# Antibody variants against a coral snake C-type lectin

The target is a C-type lectin, or one domain of it, from the coral snake Micrurus corallinus. The modelled site spans a helical stretch bearing acidic and aromatic side chains, together with nearby loops.

Target sequence: YTCPIDWLSRNGLCYKLFDDTKTWPDAEIFCRKHKPGCHLTSIHSEAESADLAEYIYDYLKSEKNVWIGLNDPQKERIWEWTDRSSTNYTSWNEGEPNNSWNKEYCVHLLASQGYLKWNDTPCESLFAFICRCQF

Starting antibody Fv: VH: EVQLVESGGGLVQPGGSLRLSCAASGFTFSSYRDNWVRQAPGKGLEWVSWISTRLGLINYADSVKGRFTISRDNAKNSLSLQMNSLRDEDTAVYYCARSVSRAQQITEVVWGQGTTVTVSS VL: DIQMTQSPSSVSASVGDRVTITCRASQGISKFLAWYQQKPGKAPKFLIYAASSLQSGVPSRFSGSGSGTDFTLTISSLQPEDFATYYCLQSLSKAYTFGGGTKVEIK

Folding the sequences together gives this model.
């Protein structure tokens, strides 16, 4: 299958960065509305992380952080991808996850680290986001 | 092997306009950016602008925003820089450069040999 | 824009000397820094990417280090072909910026 125009195609999957900011839950709902099997993106390798970082750098009109599909839904320090995929790969920024003020249950890519590193933060923050879909 | 050849440099009065071209030969399989970089006589390198290939995103140095326009013709594999409202400080050798990046790390660059722009009354 | 401050502006050295060039960013740029070499009348030559990774074909006497705001290019034993001007470049922001350059001259 061919990904829609302006979507990143990688290994049979389609990714779309959205420049408009949303909270993490609103971003996940937005991704799901495209079709069954769309979610906020997961990341499973250094190569995938690098491809996404390059895509984000090219596409975003202004520098801002970017939501990914990792959260701690039970608030038990158990990180899960919304697409239910494996959490074996991680790319936490130095000192993360720190769960500052016990309110940081959602994960974004850090603009200050070239979108290669992850940070936990309050899910109500407004960031850009990436959907990943199988078409 | 990519090779880049600039053209269109010359002498122009302040306030004038000039259009630079960069012809690329060869093929680049990776996503890349085409850049203009300039060097005033006896001075260091100054990045001017880039345009990305996949999405056509464009960025300019503050010193040229609103005066210079970068463009690409993908079918002809050519890069252009339209320079308007030229000033004495725009006098420089202008290089085109094709950069390949991975996650914002520039990993390869091919340079042209440069074309000279002189802005003088 | 992220300002890149390079020092020294020039250095006089002899063949075999160890030469150290520094580059300082006005804000953190992680490891998104490259080093270039330029000889008079020539286009720049790419040396180092990601602060410390040598480009293919670059001699091992060149090394880079640093992260964040402070970066160093080192030539461990200067050779005759190394007399040139060296520039750093940050690529974290979309508006790339070069350092002012460091001219390495024969003593």

Binder residues carry H: or L: for the heavy or light chain and are numbered sequentially along each; target residues have no prefix. Structures and rankings alike come from prediction, and none is measured. Each variant is built on and compared with the template, the best design so far.

## Variant 1: L:L92I

L:Leu92 in CDR-L3 becomes isoleucine. Its contacts are unknown, because the starting Fv cannot be placed reliably on the target. The variant ranks worse, and its placement is also uncertain.

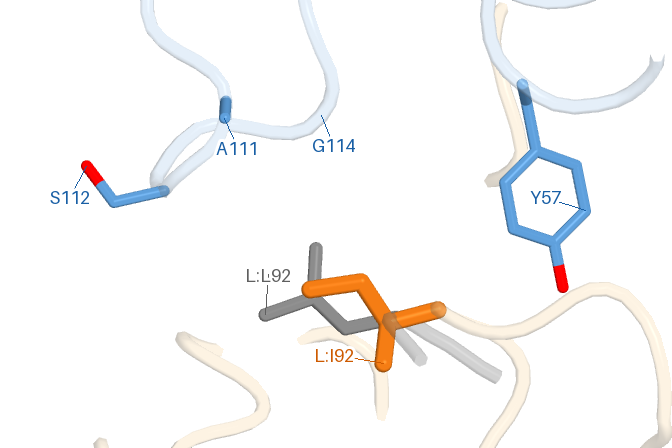
L:L92I is shown with the old side chain in gray, the new one in orange, and target Tyr57, Ala111, Ser112 and Gly114 in blue. These views use one predicted model apiece and draw its polar contacts as dashes; the text goes by what most predictions agree on, which may be fewer bonds.

## Variant 2: L:K94R

Arginine replaces L:Lys94 in CDR-L3, preserving the positive charge. The ranking is essentially unchanged, and the template keeps lysine. Neither residue has dependable contacts to compare.

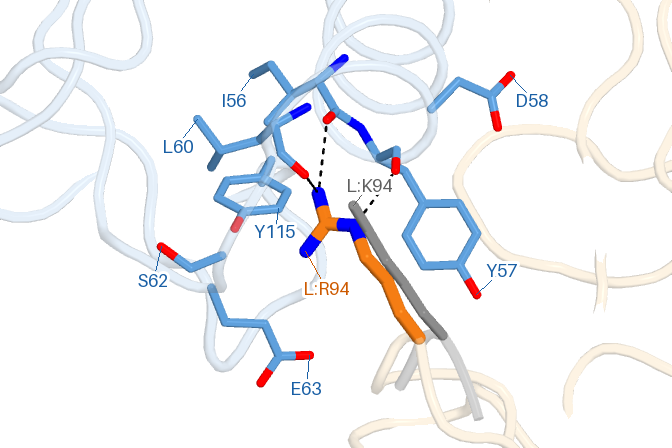
L:K94R is shown near target Tyr57, Asp58, Leu60 and Glu63.

## Variant 3: H:Q104K

In CDR-H3, neutral H:Gln104 becomes a positively charged lysine. This ranks worse, with no trustworthy pose to suggest why.

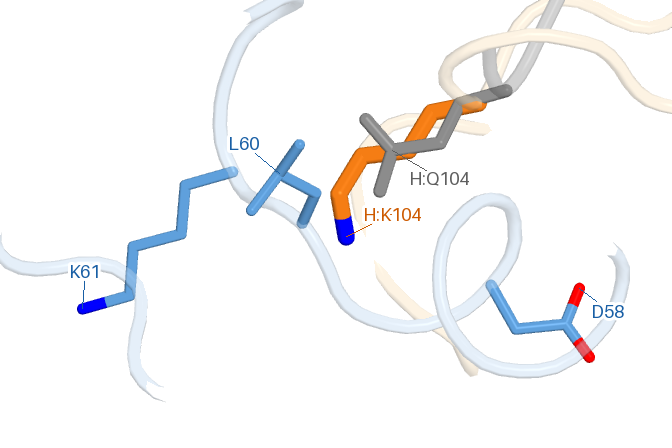
H:Q104K appears with target Asp58, Leu60 and Lys61, the old binder overlaid on the new pose.

## Variant 4: L:S93D

Aspartate puts a negative charge in place of the hydroxyl of L:Ser93 in CDR-L3. The result ranks worse, and the interface stays unresolved.

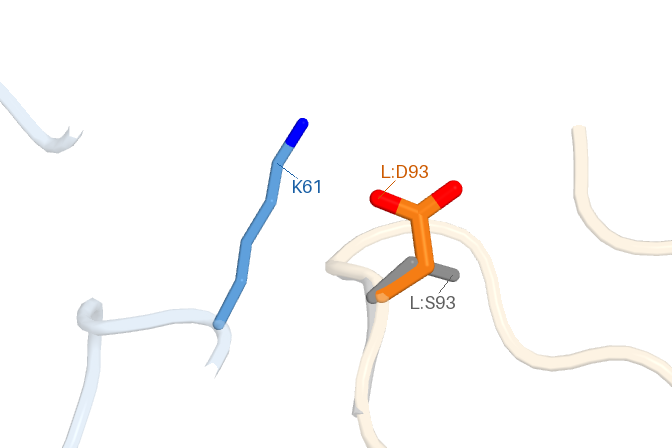
L:S93D appears with target Lys61, the old binder overlaid on the new pose.

## Variant 5: H:Q104W

H:Gln104 trades its amide for a bulky indole ring. The tryptophan variant ranks worse, and its contacts cannot be assigned.

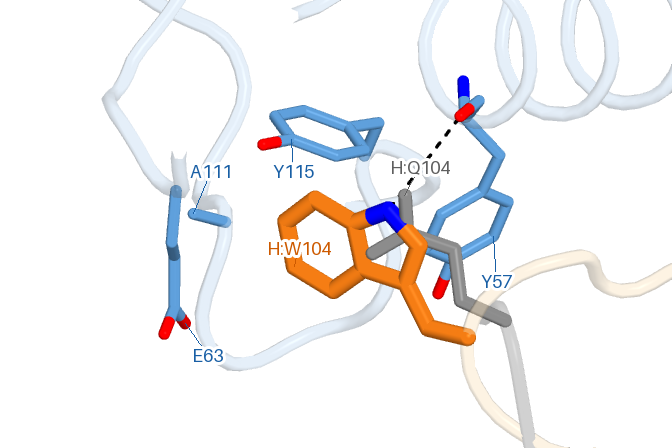
H:Q104W appears with target Tyr57, Glu63, Ala111 and Tyr115, the old binder overlaid on the new pose.

## Variant 6: H:S101K

Small, polar H:Ser101 in CDR-H3 becomes a long, charged lysine. It ranks worse than the template, again without a reliable structure to interpret.

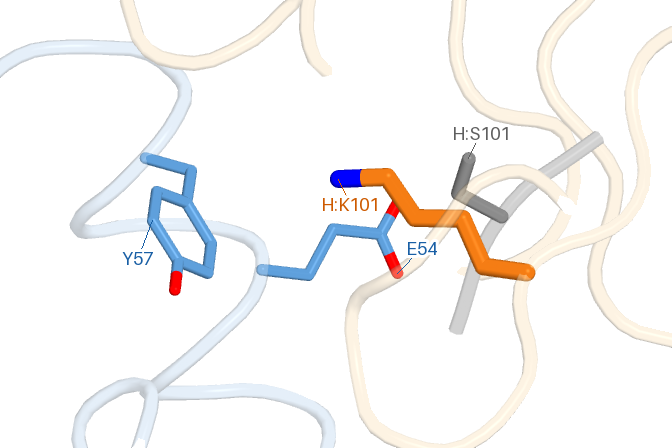
H:S101K is shown beside target Glu54 and Tyr57.

## Variant 7: H:A103N

The methyl group of H:Ala103 in CDR-H3 gives way to a larger, polar side chain. Asparagine ranks worse, and the orientation remains in doubt.

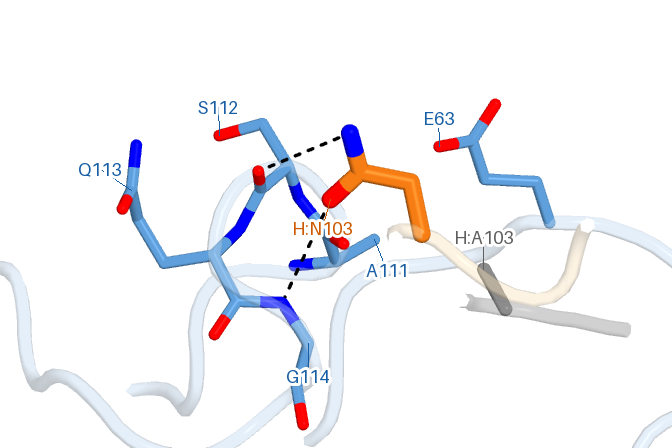
H:A103N appears with target Glu63 and Ala111 to Gly114, the old binder overlaid on the new pose.

## Variant 8: H:Q104L

Still on the starting sequence, leucine replaces H:Gln104, whose partners are unknown. The variant ranks far better and becomes the template.

The Fv now has a well-defined predicted pose. H:Leu104 nestles against target Ala53, Glu54, Tyr57 and Gly114, with a backbone hydrogen bond to Glu54. This spot between helix and loop seems to suit a medium-sized hydrophobic side chain: glutamine and lysine are probably too polar, and tryptophan too large.

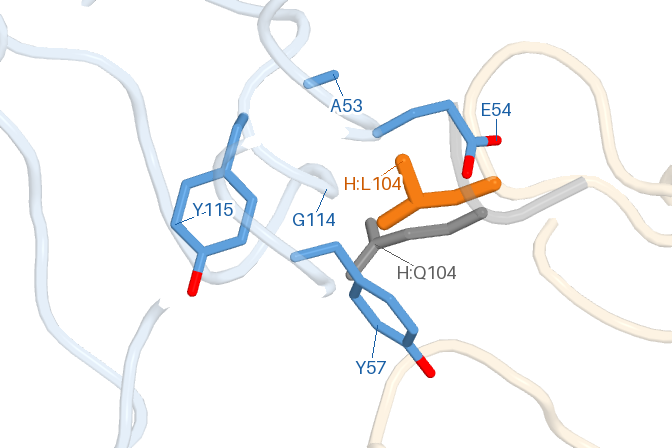
H:Q104L is shown among target Ala53, Glu54, Tyr57, Gly114 and Tyr115.

## Variant 9: L:L92Y

L:Leu92, which rests against target Ser112 in the new template, becomes tyrosine. This ranks far worse. The pose turns uncertain, possibly because the rigid aromatic ring does not fit beside the target loop.

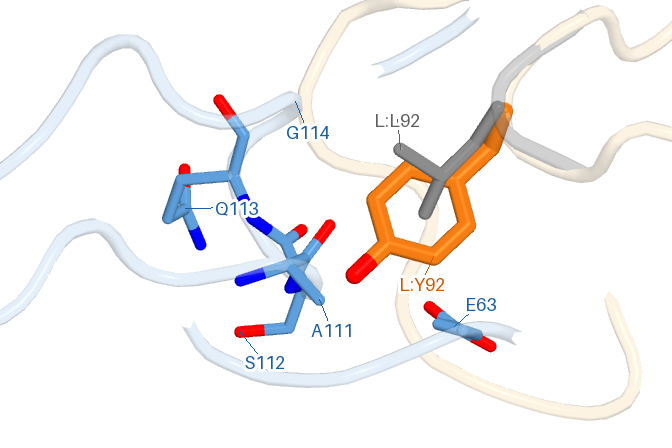
L:L92Y is overlaid on the template's pose, with target Glu63 and Ala111 to Gly114.

## Variant 10: H:S101D

Aspartate replaces H:Ser101, which hydrogen-bonds to target Glu54. The variant ranks far worse and has no dependable placement. A carboxylate would lose serine's hydrogen-bond donor and probably repel Glu54. Since lysine also ranks worse, albeit on the starting sequence, a small neutral donor may matter more than opposite charge.

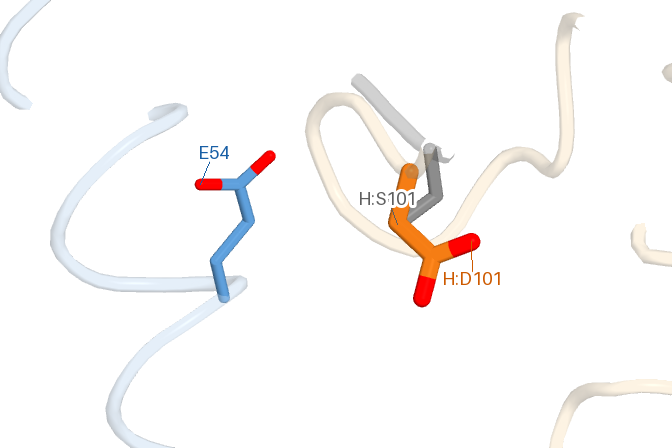
H:S101D is shown with target Glu54.

## Variant 11: H:A103R

H:Ala103 lies against target Ala50 and Leu116 and makes a backbone hydrogen bond to Glu54. With arginine in its place, the design ranks far worse, and its contacts become unclear. Taken with the asparagine result, this suggests a tight, nonpolar space that excludes larger polar side chains.

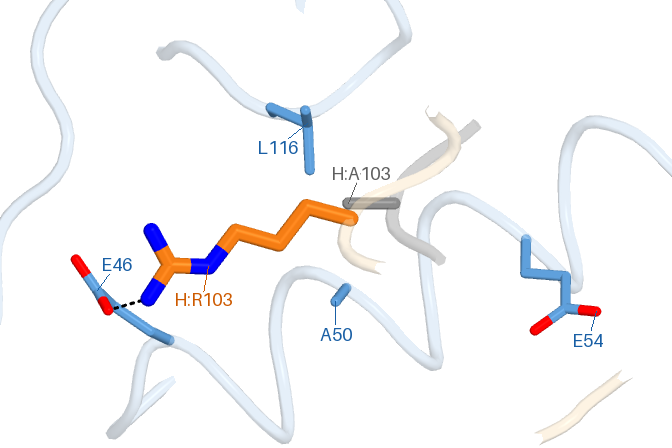
H:A103R is shown with target Glu46, Ala50, Glu54 and Leu116.

## Variant 12: H:L57F

In CDR-H2, phenylalanine replaces H:Leu57, which touches target Asp58. The variant ranks better, and the mutation joins H:Q104L in the template.

H:Phe57 keeps the Asp58 contact and also reaches target Tyr59. Nearby, H:Trp50 comes against Asp58, while H:Leu55 loses contact with Tyr59. The broader aromatic face probably covers this end of the helix more fully, though the neighboring shifts may contribute.

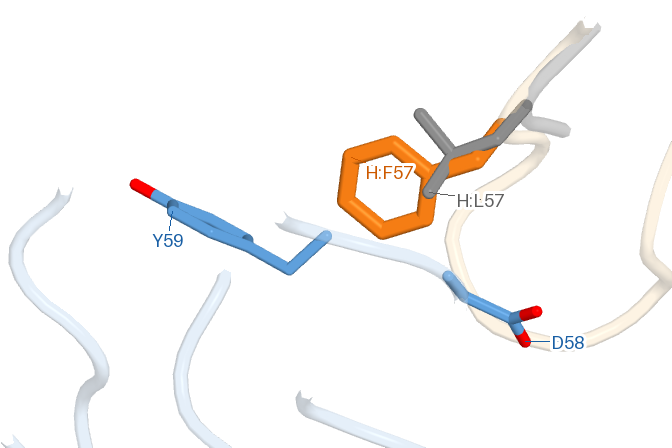
H:L57F is shown beside target Asp58 and Tyr59.

## Variant 13: L:K94M

L:Lys94 hydrogen-bonds to the backbone of target Tyr57, Asp58 and Leu60 and lies along the first two. Methionine, similarly long but uncharged, ranks far worse, leaving no reliable pose.

The lysine's ammonium group likely caps exposed carbonyls at the helix end, which methionine cannot do. Arginine can also donate hydrogen bonds, consistent with its neutral result, although that comparison involves uncertain poses.

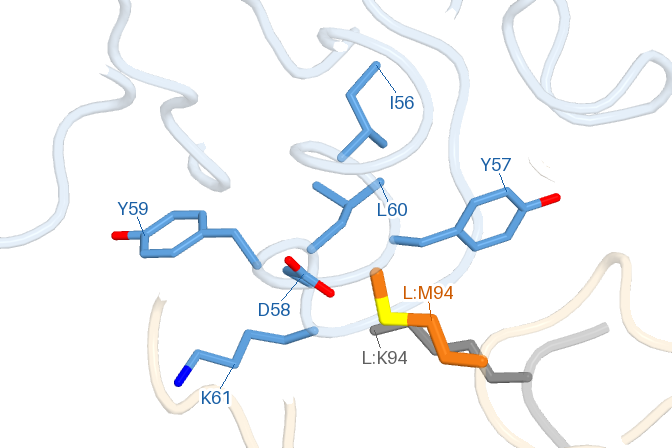
L:K94M is shown with target Ile56 to Lys61.

## Variant 14: L:L92I

Isoleucine is now tried on the current template, where L:Leu92 contacts target Ser112. It ranks worse here too. L:Ile92 only grazes target Tyr57, Ala111, Ser112 and Gly114. Shape probably matters: isoleucine branches nearer the backbone and seems to fit loosely, while tyrosine may be too bulky.

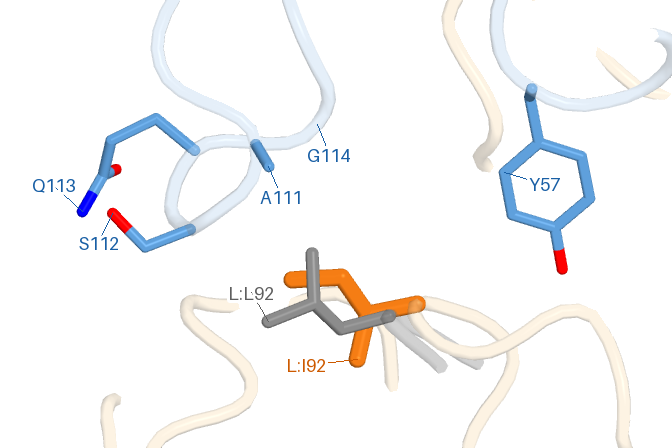
L:L92I is shown with target Tyr57 and Ala111 to Gly114.

## Variant 15: H:S52R

H:Ser52 in CDR-H2, which scarcely reaches target Asp58, becomes arginine. The variant ranks better and takes over as the template.

H:Arg52 forms salt bridges with target Glu54 and Asp58 and lies against the latter. Its length and charge plausibly let it engage acids that serine is too short to exploit. Elsewhere, L:Leu92 gains a backbone hydrogen bond to target Tyr57, while H:Trp50 loses contact with Asp58 and H:Leu55 with Tyr55.

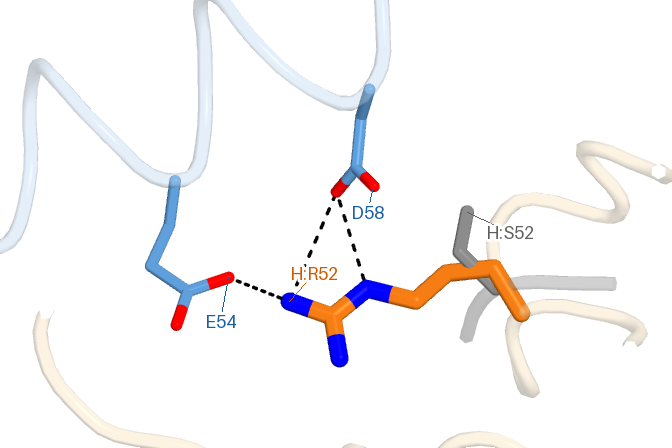
H:S52R is shown with target Glu54 and Asp58.

## The resulting design

The best design carries H:S52R + H:L57F + H:Q104L. It ranks far better than the start, and its interface is predicted with confidence.

Final sequence: VH: EVQLVESGGGLVQPGGSLRLSCAASGFTFSSYRDNWVRQAPGKGLEWVSWIRTRLGFINYADSVKGRFTISRDNAKNSLSLQMNSLRDEDTAVYYCARSVSRALQITEVVWGQGTTVTVSS VL: DIQMTQSPSSVSASVGDRVTITCRASQGISKFLAWYQQKPGKAPKFLIYAASSLQSGVPSRFSGSGSGTDFTLTISSLQPEDFATYYCLQSLSKAYTFGGGTKVEIK

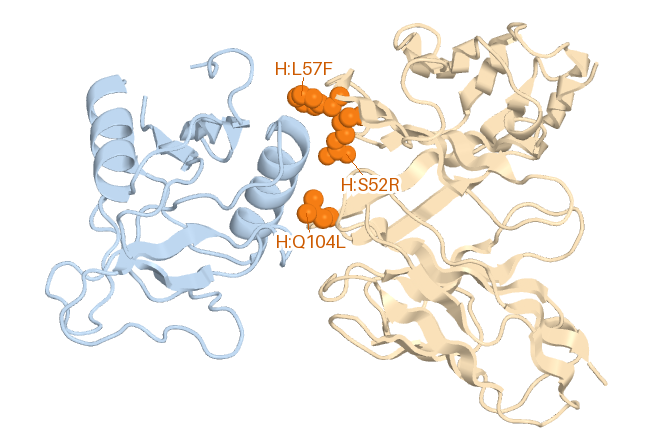
The whole complex shows the target in pale blue, the binder in pale orange and the mutated side chains as orange spheres.

## What this target wants from a binder

The predictions favor long, positive side chains facing the acidic helix. H:Arg33 and H:Arg52 pair with target Glu54 and Asp58, and H:Arg102 with Asp51, though only H:Arg52 is tested by mutation.

In CDR-H3, they favor a small hydrogen-bond donor at H:101, a tiny nonpolar residue at H:103 and a medium aliphatic one at H:104, where leucine brings the largest gain. An aromatic ring at H:57 extends coverage to target Tyr59.

On the light chain, the backbone from L:Ser91 to L:Lys94 hydrogen-bonds to target Tyr57, while L:Ser30 and L:Phe32 meet the loop around Gln113. The predictions prefer leucine at L:92 and a positive donor such as lysine at L:94.

They disfavor adding charge indiscriminately: lysine at H:101 or H:104 and arginine at H:103 rank worse despite the acidic surroundings, as does aspartate at H:101 or L:93. They also argue against asparagine at H:103, tryptophan at H:104, isoleucine or tyrosine at L:92, and methionine at L:94.